User: The target is a glycerophosphoryl diester phosphodiesterase from Bacilli.

Target sequence: MPERMGNMRKVYAHRGASGYAFENTLKAFEKAVGIGADGIETDLQLTKDGVPVIIHDADLYRVTGLRKFITELTLDEMRALKIGRNRWKRMFGKPAMTFAEFLEWARAAGSPSLNIELKETFLDQPDAVEQAVMAAKGYPDLHFSSFHYPLLMQVKQTDPGRETALILTKKSRWDNLGVYGSSDGFHIHKRLWSGKYLGAIEREHKFARVYGVDGTEPFIPKPEPFIRGWITDFPDTVKKAMQKGS

Starting minibinder: MTREEIRAELNRIAEELRELVDESDDFDNLSDDEVEEVVDMSGEDDLEYYAGSIYTLIQYMKRRLGLRGLGPNSRLDRLNRRINRVIAELAQ

The two are predicted to dock like this:
Amino acid sequence: MPERMGNMRKVYAHRGASGYAFENTLKAFEKAVGIGADGIETDLQLTKDGVPVIIHDADLYRVTGLRKFITELTLDEMRALKIGRNRWKRMFGKPAMTFAEFLEWARAAGSPSLNIELKETFLDQPDAVEQAVMAAKGYPDLHFSSFHYPLLMQVKQTDPGRETALILTKKSRWDNLGVYGSSDGFHIHKRLWSGKYLGAIEREHKFARVYGVDGTEPFIPKPEPFIRGWITDFPDTVKKAMQKGS
Amino acid sequence: MTREEIRAELNRIAEELRELVDESDDFDNLSDDEVEEVVDMSGEDDLEYYAGSIYTLIQYMKRRLGLRGLGPNSRLDRLNRRINRVIAELAQ
């Protein structure tokens, strides 16, 4: 085999092993490591007082039941909220982790590869972007991703060597992906898996990671060479599907 | 409302949200994966989680309209009222 396909491609647990435990919780992260994910993807949002917290939505209702945006609460107020799928699960839940707490756990857990998504609350908060980049310094394998290209420019301004990946949508500059110079590679949803979109990425000589996969997709065993990884709720099933191609 | 009736209403709301996103240039800037995640929950047995996911998507959409300086969307406002009614039913 000319190239070892599994050695180059990593499987990131999306919000942890979120197919098996509730998203963006310690349990989901521990499960990801326990079932053999190569890395973990997670999301950062900022509190009112500028603290990065591990949570996907800026609106707190879905995961806490509180009808407020995270930008209305301080970290101390966030610590009074428990994370869970519904009100019953929240009774025994824990608050969202801070980014600092997550990194401390990740280092102790054997330093899995990290995909850290910067969400919209970081917009117009360059000090917070800088602090997140500085907190990540020294972590063996970590990259930042975002739907918001200006945030990736700010990452590169703080640490030019830090890998970044812009998350592309149908609205992205598909006619000229070269405008995204501060993005080392791209993340795309599996719905964008097509000759048109993949060809545009390949033309830029950049890598891609694909999210929204669960291991049933026919392209996982033998993807294009520039596919660097998978982001999935089900890391074990995706890893199993990758082996069918070797 | 029964739990079966609540599920049916959540499914209708989710489908109407997908149609709104597909039909309107106002929401072309939304992440497709966030909309599709909600649509894919039609079989979800945890109705509180399903309702919360719809609610949060609607708040995200309303926030995006406000940040762009766009006026209210009456269809989105009606969907917001419907999801709040369902949430009230689930809270008993």

Expert: All structures and outcomes here are computed predictions, with no measured affinity behind them.

User: The first candidate is p.Thr56Lys, in the binder's third helix. Thr56 rests against the target's Asp57 and Arg62, and hydrogen-bonds to Asp59 and the Arg62 backbone. How does lysine fare?

Expert: It ranks far lower than the starting design, which remains the running best. Lys56 forms a salt bridge with the target's Asp57, but loses threonine's hydrogen bonds and brings positive charge close to Arg62. A long cationic side chain probably fits poorly among these mixed charges.

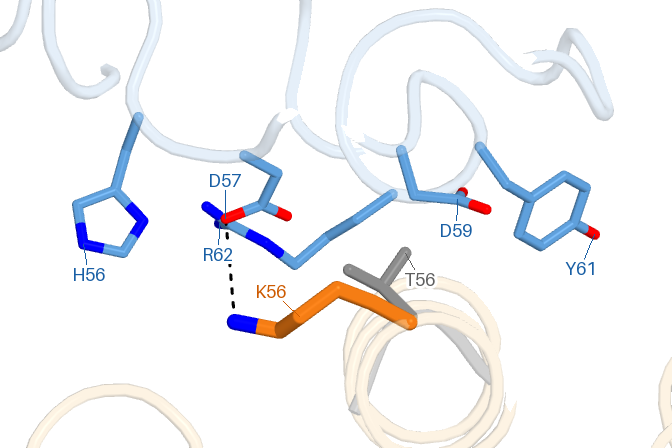
The binder's p.Thr56Lys, old side chain gray and new orange, with the target's His56, Asp57, Asp59, Tyr61 and Arg62 in blue. Dashes in these pictures mark polar contacts in a single prediction; only those that persist from model to model count as bonds in the text.

User: What about p.Arg63Glu with p.Ile87Met? Arg63, in the third helix, lies against the target's Phe69, and Ile87, in the fourth, against its Tyr61.

Expert: Predicted affinity decreases sharply, so neither is kept. Met87 still meets the target's Tyr61, but Glu63 finds no lasting partner, and the binder's Thr56 loses its hydrogen bonds. Losing the Phe69 contact may be the cost, though the two substitutions cannot be separated.

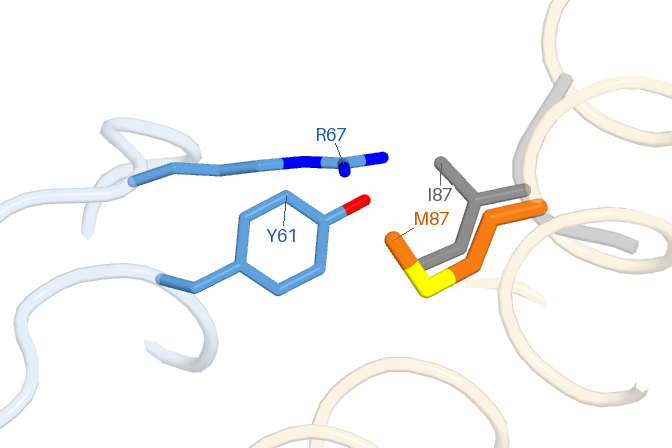
The binder's p.Ile87Met beside the target's Tyr61 and Arg67.

User: Next come p.Glu44Asp and p.Arg63Ala. The binder's loop residue Glu44 forms a salt bridge with the target's Arg85, and Arg63 has its Phe69 contact.

Expert: This candidate scores below the starting design and is dropped. Asp44 keeps the salt bridge, whereas Ala63 no longer reaches the target, and the binder's Thr56 again loses its hydrogen bonds. That makes position 63 the likelier cause, without isolating it.

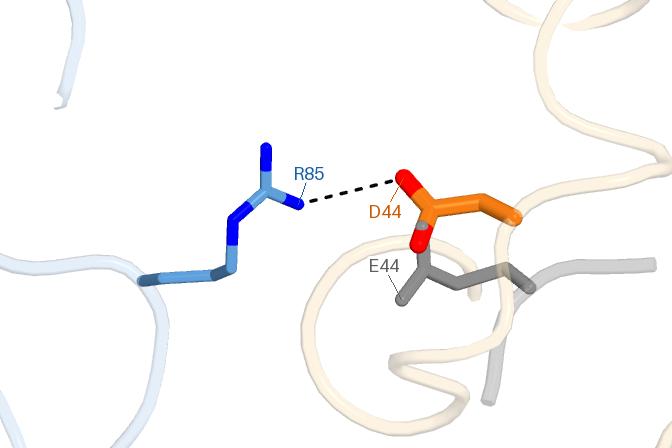
The binder's p.Glu44Asp beside the target's Arg85.

User: In the binder's third helix, Tyr49 nestles against the target's Phe22, Arg62 and Arg85, and hydrogen-bonds to Arg62. What does p.Tyr49Glu do?

Expert: It is computed to be strongly unfavorable and is discarded. The binder can no longer be placed reliably on the target, so there are no new contacts to read. Glutamate might seem a match for arginines, but the site probably needs a broad ring to lie against them and Phe22.

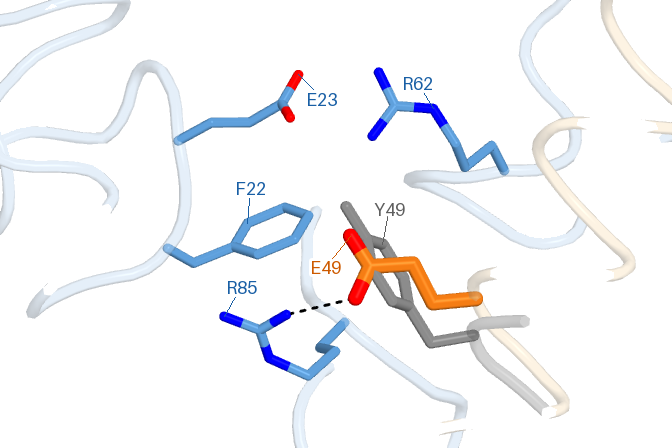
The binder's p.Tyr49Glu with the target's Phe22, Glu23, Arg62 and Arg85.

User: And p.Tyr49Ile together with p.Ser31Tyr? Besides that same tyrosine, this replaces a second-helix serine touching the target's Phe147.

Expert: The pair ranks far below the starting design, which stays in place. Again no dependable binding arrangement emerges. Isoleucine is hydrophobic but lacks tyrosine's flat face and hydroxyl, which may matter here, although the added bulk at binder position 31 could also be responsible.

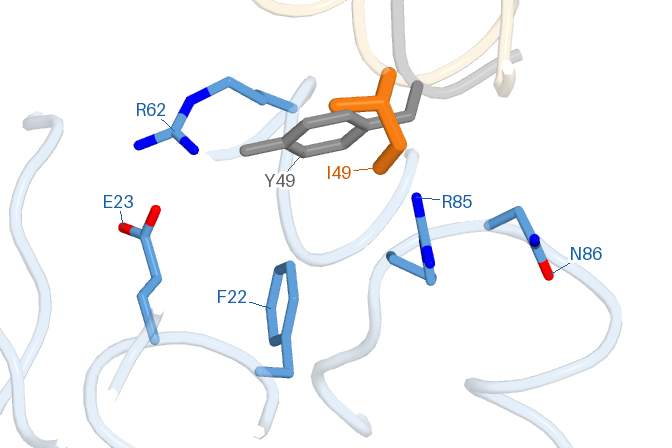
The binder's p.Tyr49Ile with the target's Phe22, Glu23, Arg62, Arg85 and Asn86.

User: Another candidate combines p.Asp32Glu and p.Thr56Val. Asp32, in the second helix, pairs with the target's Lys170 and hydrogen-bonds through its own backbone to Arg191. Thr56 sits by the target's Asp57, Asp59 and Arg62.

Expert: Predicted affinity increases greatly, and this becomes the running best. Glu32 hydrogen-bonds to the target's Thr169 and the backbone of Lys170 and Lys171, while the binder's Asn29 gains hydrogen bonds to Thr169 and Ser172. Val56, about the size of threonine, fits against the target's Asp57, Asp59, Tyr61 and Arg62. A better grip on the Thr169 loop or snugger packing at position 56 could contribute, but neither substitution can take the credit alone.

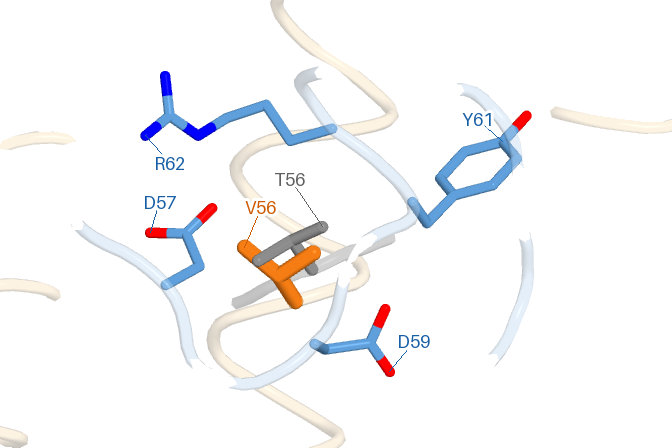
The binder's p.Thr56Val among the target's Asp57, Asp59, Tyr61 and Arg62.

User: With Glu32 and Val56 carried forward, what happens with p.Asp46Thr? This binder loop residue forms a salt bridge with the target's Arg85 and a hydrogen bond with Asn86.

Expert: The candidate scores far below the running best and is set aside. Its position on the target becomes too uncertain to describe contacts. Threonine can hydrogen-bond but has no charge, so the carboxylate facing Arg85 is probably important, and the branched side chain may also distort the binder's loop.

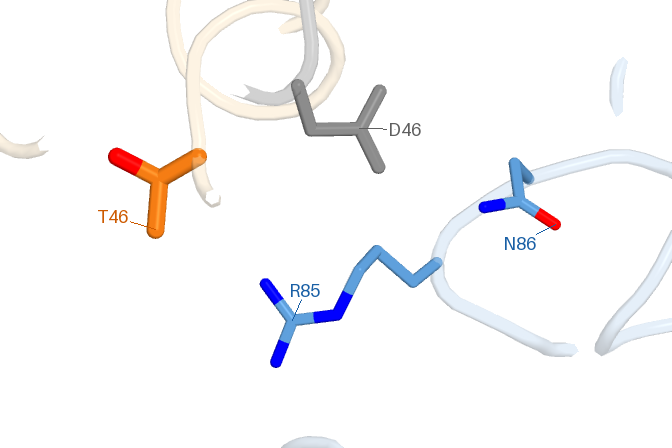
The binder's p.Asp46Thr beside the target's Arg85 and Asn86.

User: The binder's Leu30, in the second helix, leans on the target's Phe147. How does p.Leu30Gln compare?

Expert: It ranks higher, so Gln30 joins Glu32 and Val56 in the running best. Glutamine keeps the Phe147 contact and adds a hydrogen bond to the target's His148. Elsewhere, the binder's Glu34 gains a salt bridge with Lys119, and its Glu37 switches from Arg191 to Arg15. The likely advantage is a side chain that can both cover the ring and satisfy a polar neighbor.

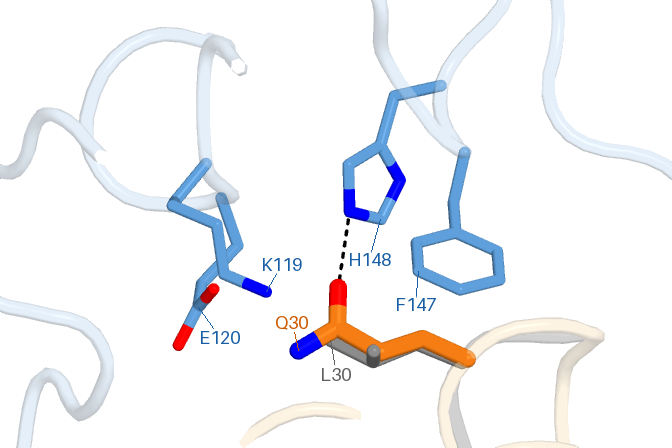
The binder's p.Leu30Gln with the target's Lys119, Glu120, Phe147 and His148.

User: Consider p.Arg63Met with p.Arg64Gln. Arg63 still rests on the target's Phe69, while Arg64 only grazes its Leu123 and His148.

Expert: Predicted affinity is essentially unchanged, and the running best stands. Met63 lies against the target's Phe69 and Glu120, and Gln64 just brushes Glu120 and Leu123. Methionine preserves the contact that glutamate and alanine lose, suggesting that position 63 needs packing surface more than positive charge.

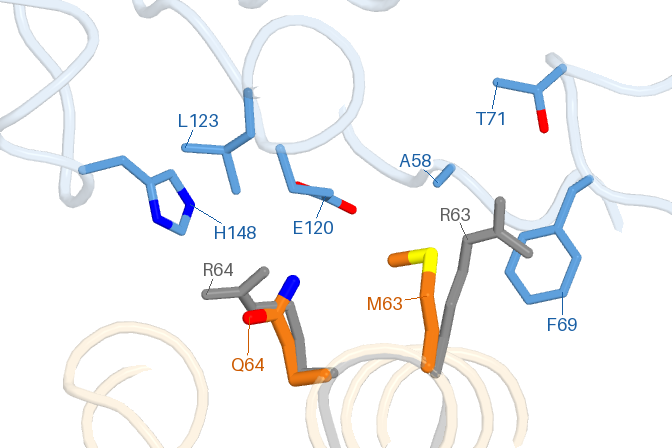
The binder's p.Arg63Met and p.Arg64Gln with the target's Ala58, Phe69, Thr71, Glu120, Leu123 and His148.

User: What of p.Glu44Asp paired with p.Leu90Ile? Glu44 has its salt bridge to the target's Arg85, and Leu90, in the fourth helix, only skims the target's Arg87.

Expert: The two score about level with the running best and are not adopted. Asp44 maintains the salt bridge, and Ile90 has no persistent contact. Either acid seems to serve at position 44, which also points toward Ala63 as the problem in the earlier pairing, although the background differs.

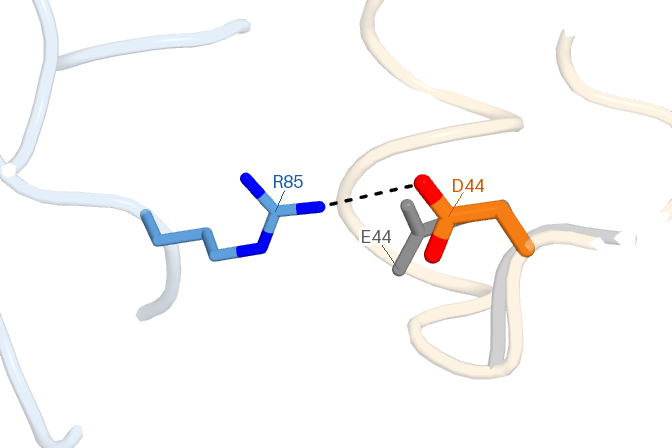
The binder's p.Glu44Asp next to the target's Arg85.

User: Suppose p.Glu32Asp and p.Val56Thr restore those starting residues while Gln30 stays. Glu32 currently holds the target's Thr169, Lys170 and Lys171, and Val56 sits against its Asp57, Asp59, Tyr61 and Arg62.

Expert: The ranking hardly moves, and the running best keeps Glu32 and Val56. Asp32 makes the same hydrogen bonds to the target's loop, plus a salt bridge with Lys170. Thr56 packs as valine does and hydrogen-bonds to Asp57. With Gln30 present, then, either pair appears to support this fit. The contacts do not explain why the pair matters so much earlier and so little here.

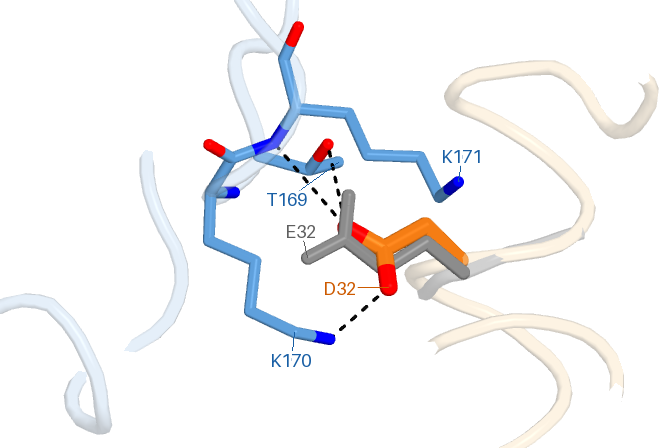
The binder's p.Glu32Asp with the target's Thr169, Lys170 and Lys171.

User: Asn84, in the binder's fourth helix, hydrogen-bonds to the target's Arg67. What is the effect of p.Asn84Asp?

Expert: It is computed to be roughly neutral, so Asn84 stays. Asp84 turns the hydrogen bond into a salt bridge with Arg67. The added attraction may be offset by the cost of stripping water from a charged group.

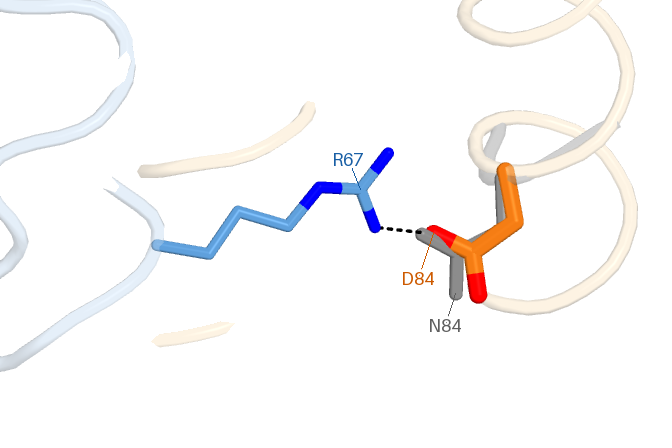
The binder's p.Asn84Asp beside the target's Arg67.

User: How about p.Arg64Ala, at the third-helix position that lightly touches the target's Leu123 and His148?

Expert: It ranks about even with the running best and is not taken up. Ala64 makes no sustained contact with the target. As with glutamine here, the result suggests that this arginine contributes little to the interface.

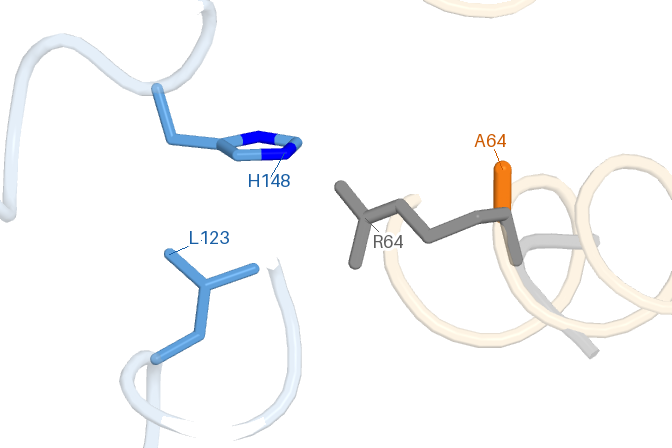
The binder's p.Arg64Ala near the target's Leu123 and His148.

User: Take p.Glu48Asp with p.Gly52Ser, both in the third helix. Glu48 touches the target's Asn86, hydrogen-bonds to the Arg87 backbone and forms salt bridges with Arg87 and Arg90. Gly52 scarcely reaches the target's Tyr61 and Arg62.

Expert: Predicted affinity stays about the same, leaving the running best as it is. The shorter Asp48 loses its hold on the target, and the binder's Asp46 loses its hydrogen bond to Asn86, while Ser52 settles against Tyr61 and Arg62. A loss and a gain may cancel, or Glu48's contacts may be worth less than they appear.

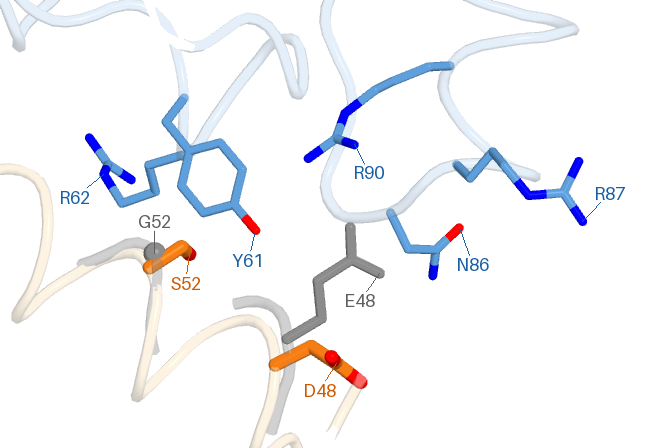
The binder's p.Gly52Ser and p.Glu48Asp with the target's Tyr61, Arg62, Asn86, Arg87 and Arg90.

User: And p.Arg63Trp, which replaces the arginine lying on the target's Phe69?

Expert: It scores neither clearly above nor below the running best, so Arg63 remains. Trp63 covers the target's Phe69 and Glu120, as methionine does. The binder's Gln30 gains a hydrogen bond to Glu120, while its Glu34 loses one to the target's His56. Reaching Phe69 seems sufficient, with no evident reward for an aromatic ring.

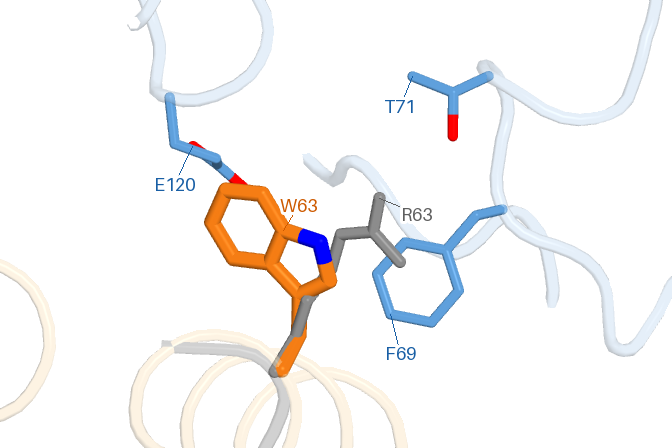
The binder's p.Arg63Trp with the target's Phe69, Thr71 and Glu120.

User: Which design is best overall?

Expert: The one carrying p.Leu30Gln, p.Asp32Glu and p.Thr56Val. It ranks far higher than the starting design, and its interface is predicted with confidence.

Final sequence: MTREEIRAELNRIAEELRELVDESDDFDNQSEDEVEEVVDMSGEDDLEYYAGSIYVLIQYMKRRLGLRGLGPNSRLDRLNRRINRVIAELAQ

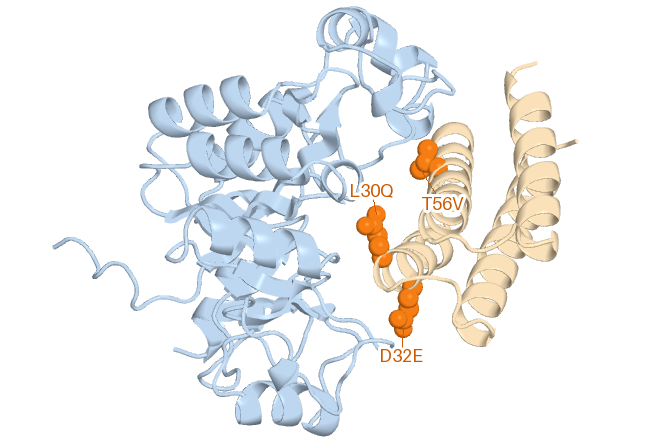
The whole final complex, with the target pale blue, the binder pale orange and the side chains that differ from the start as orange spheres.

User: What does this target want from a binder?

Expert: The predictions favor acidic side chains facing its many basic residues, supported by well-placed packing. The clearest anchors are the binder's Tyr49, against the target's Phe22, Arg62 and Arg85, and its Asp46, at Arg85 and Asn86. Either acid appears to suit binder position 44, also facing Arg85, and position 32, at the Thr169 to Lys171 loop. The binder's Asp33, Glu34, Glu37 and Asp40 add modelled salt bridges, though none is varied.

At binder position 30, the predictions prefer glutamine to leucine for meeting the target's Phe147 and His148. Position 56 suits a compact branched residue, valine or threonine, and position 63 a side chain large enough to cover Phe69, such as arginine, methionine or tryptophan. Positions 64, 84 and 90 tolerate the replacements tried.

The predictions argue against giving up the binder's ring at 49 or its carboxylate at 46, and against lysine at 56 beside the target's Arg62. Less certainly, they also disfavor alanine or glutamate at 63, where both lose contact with the target's Phe69.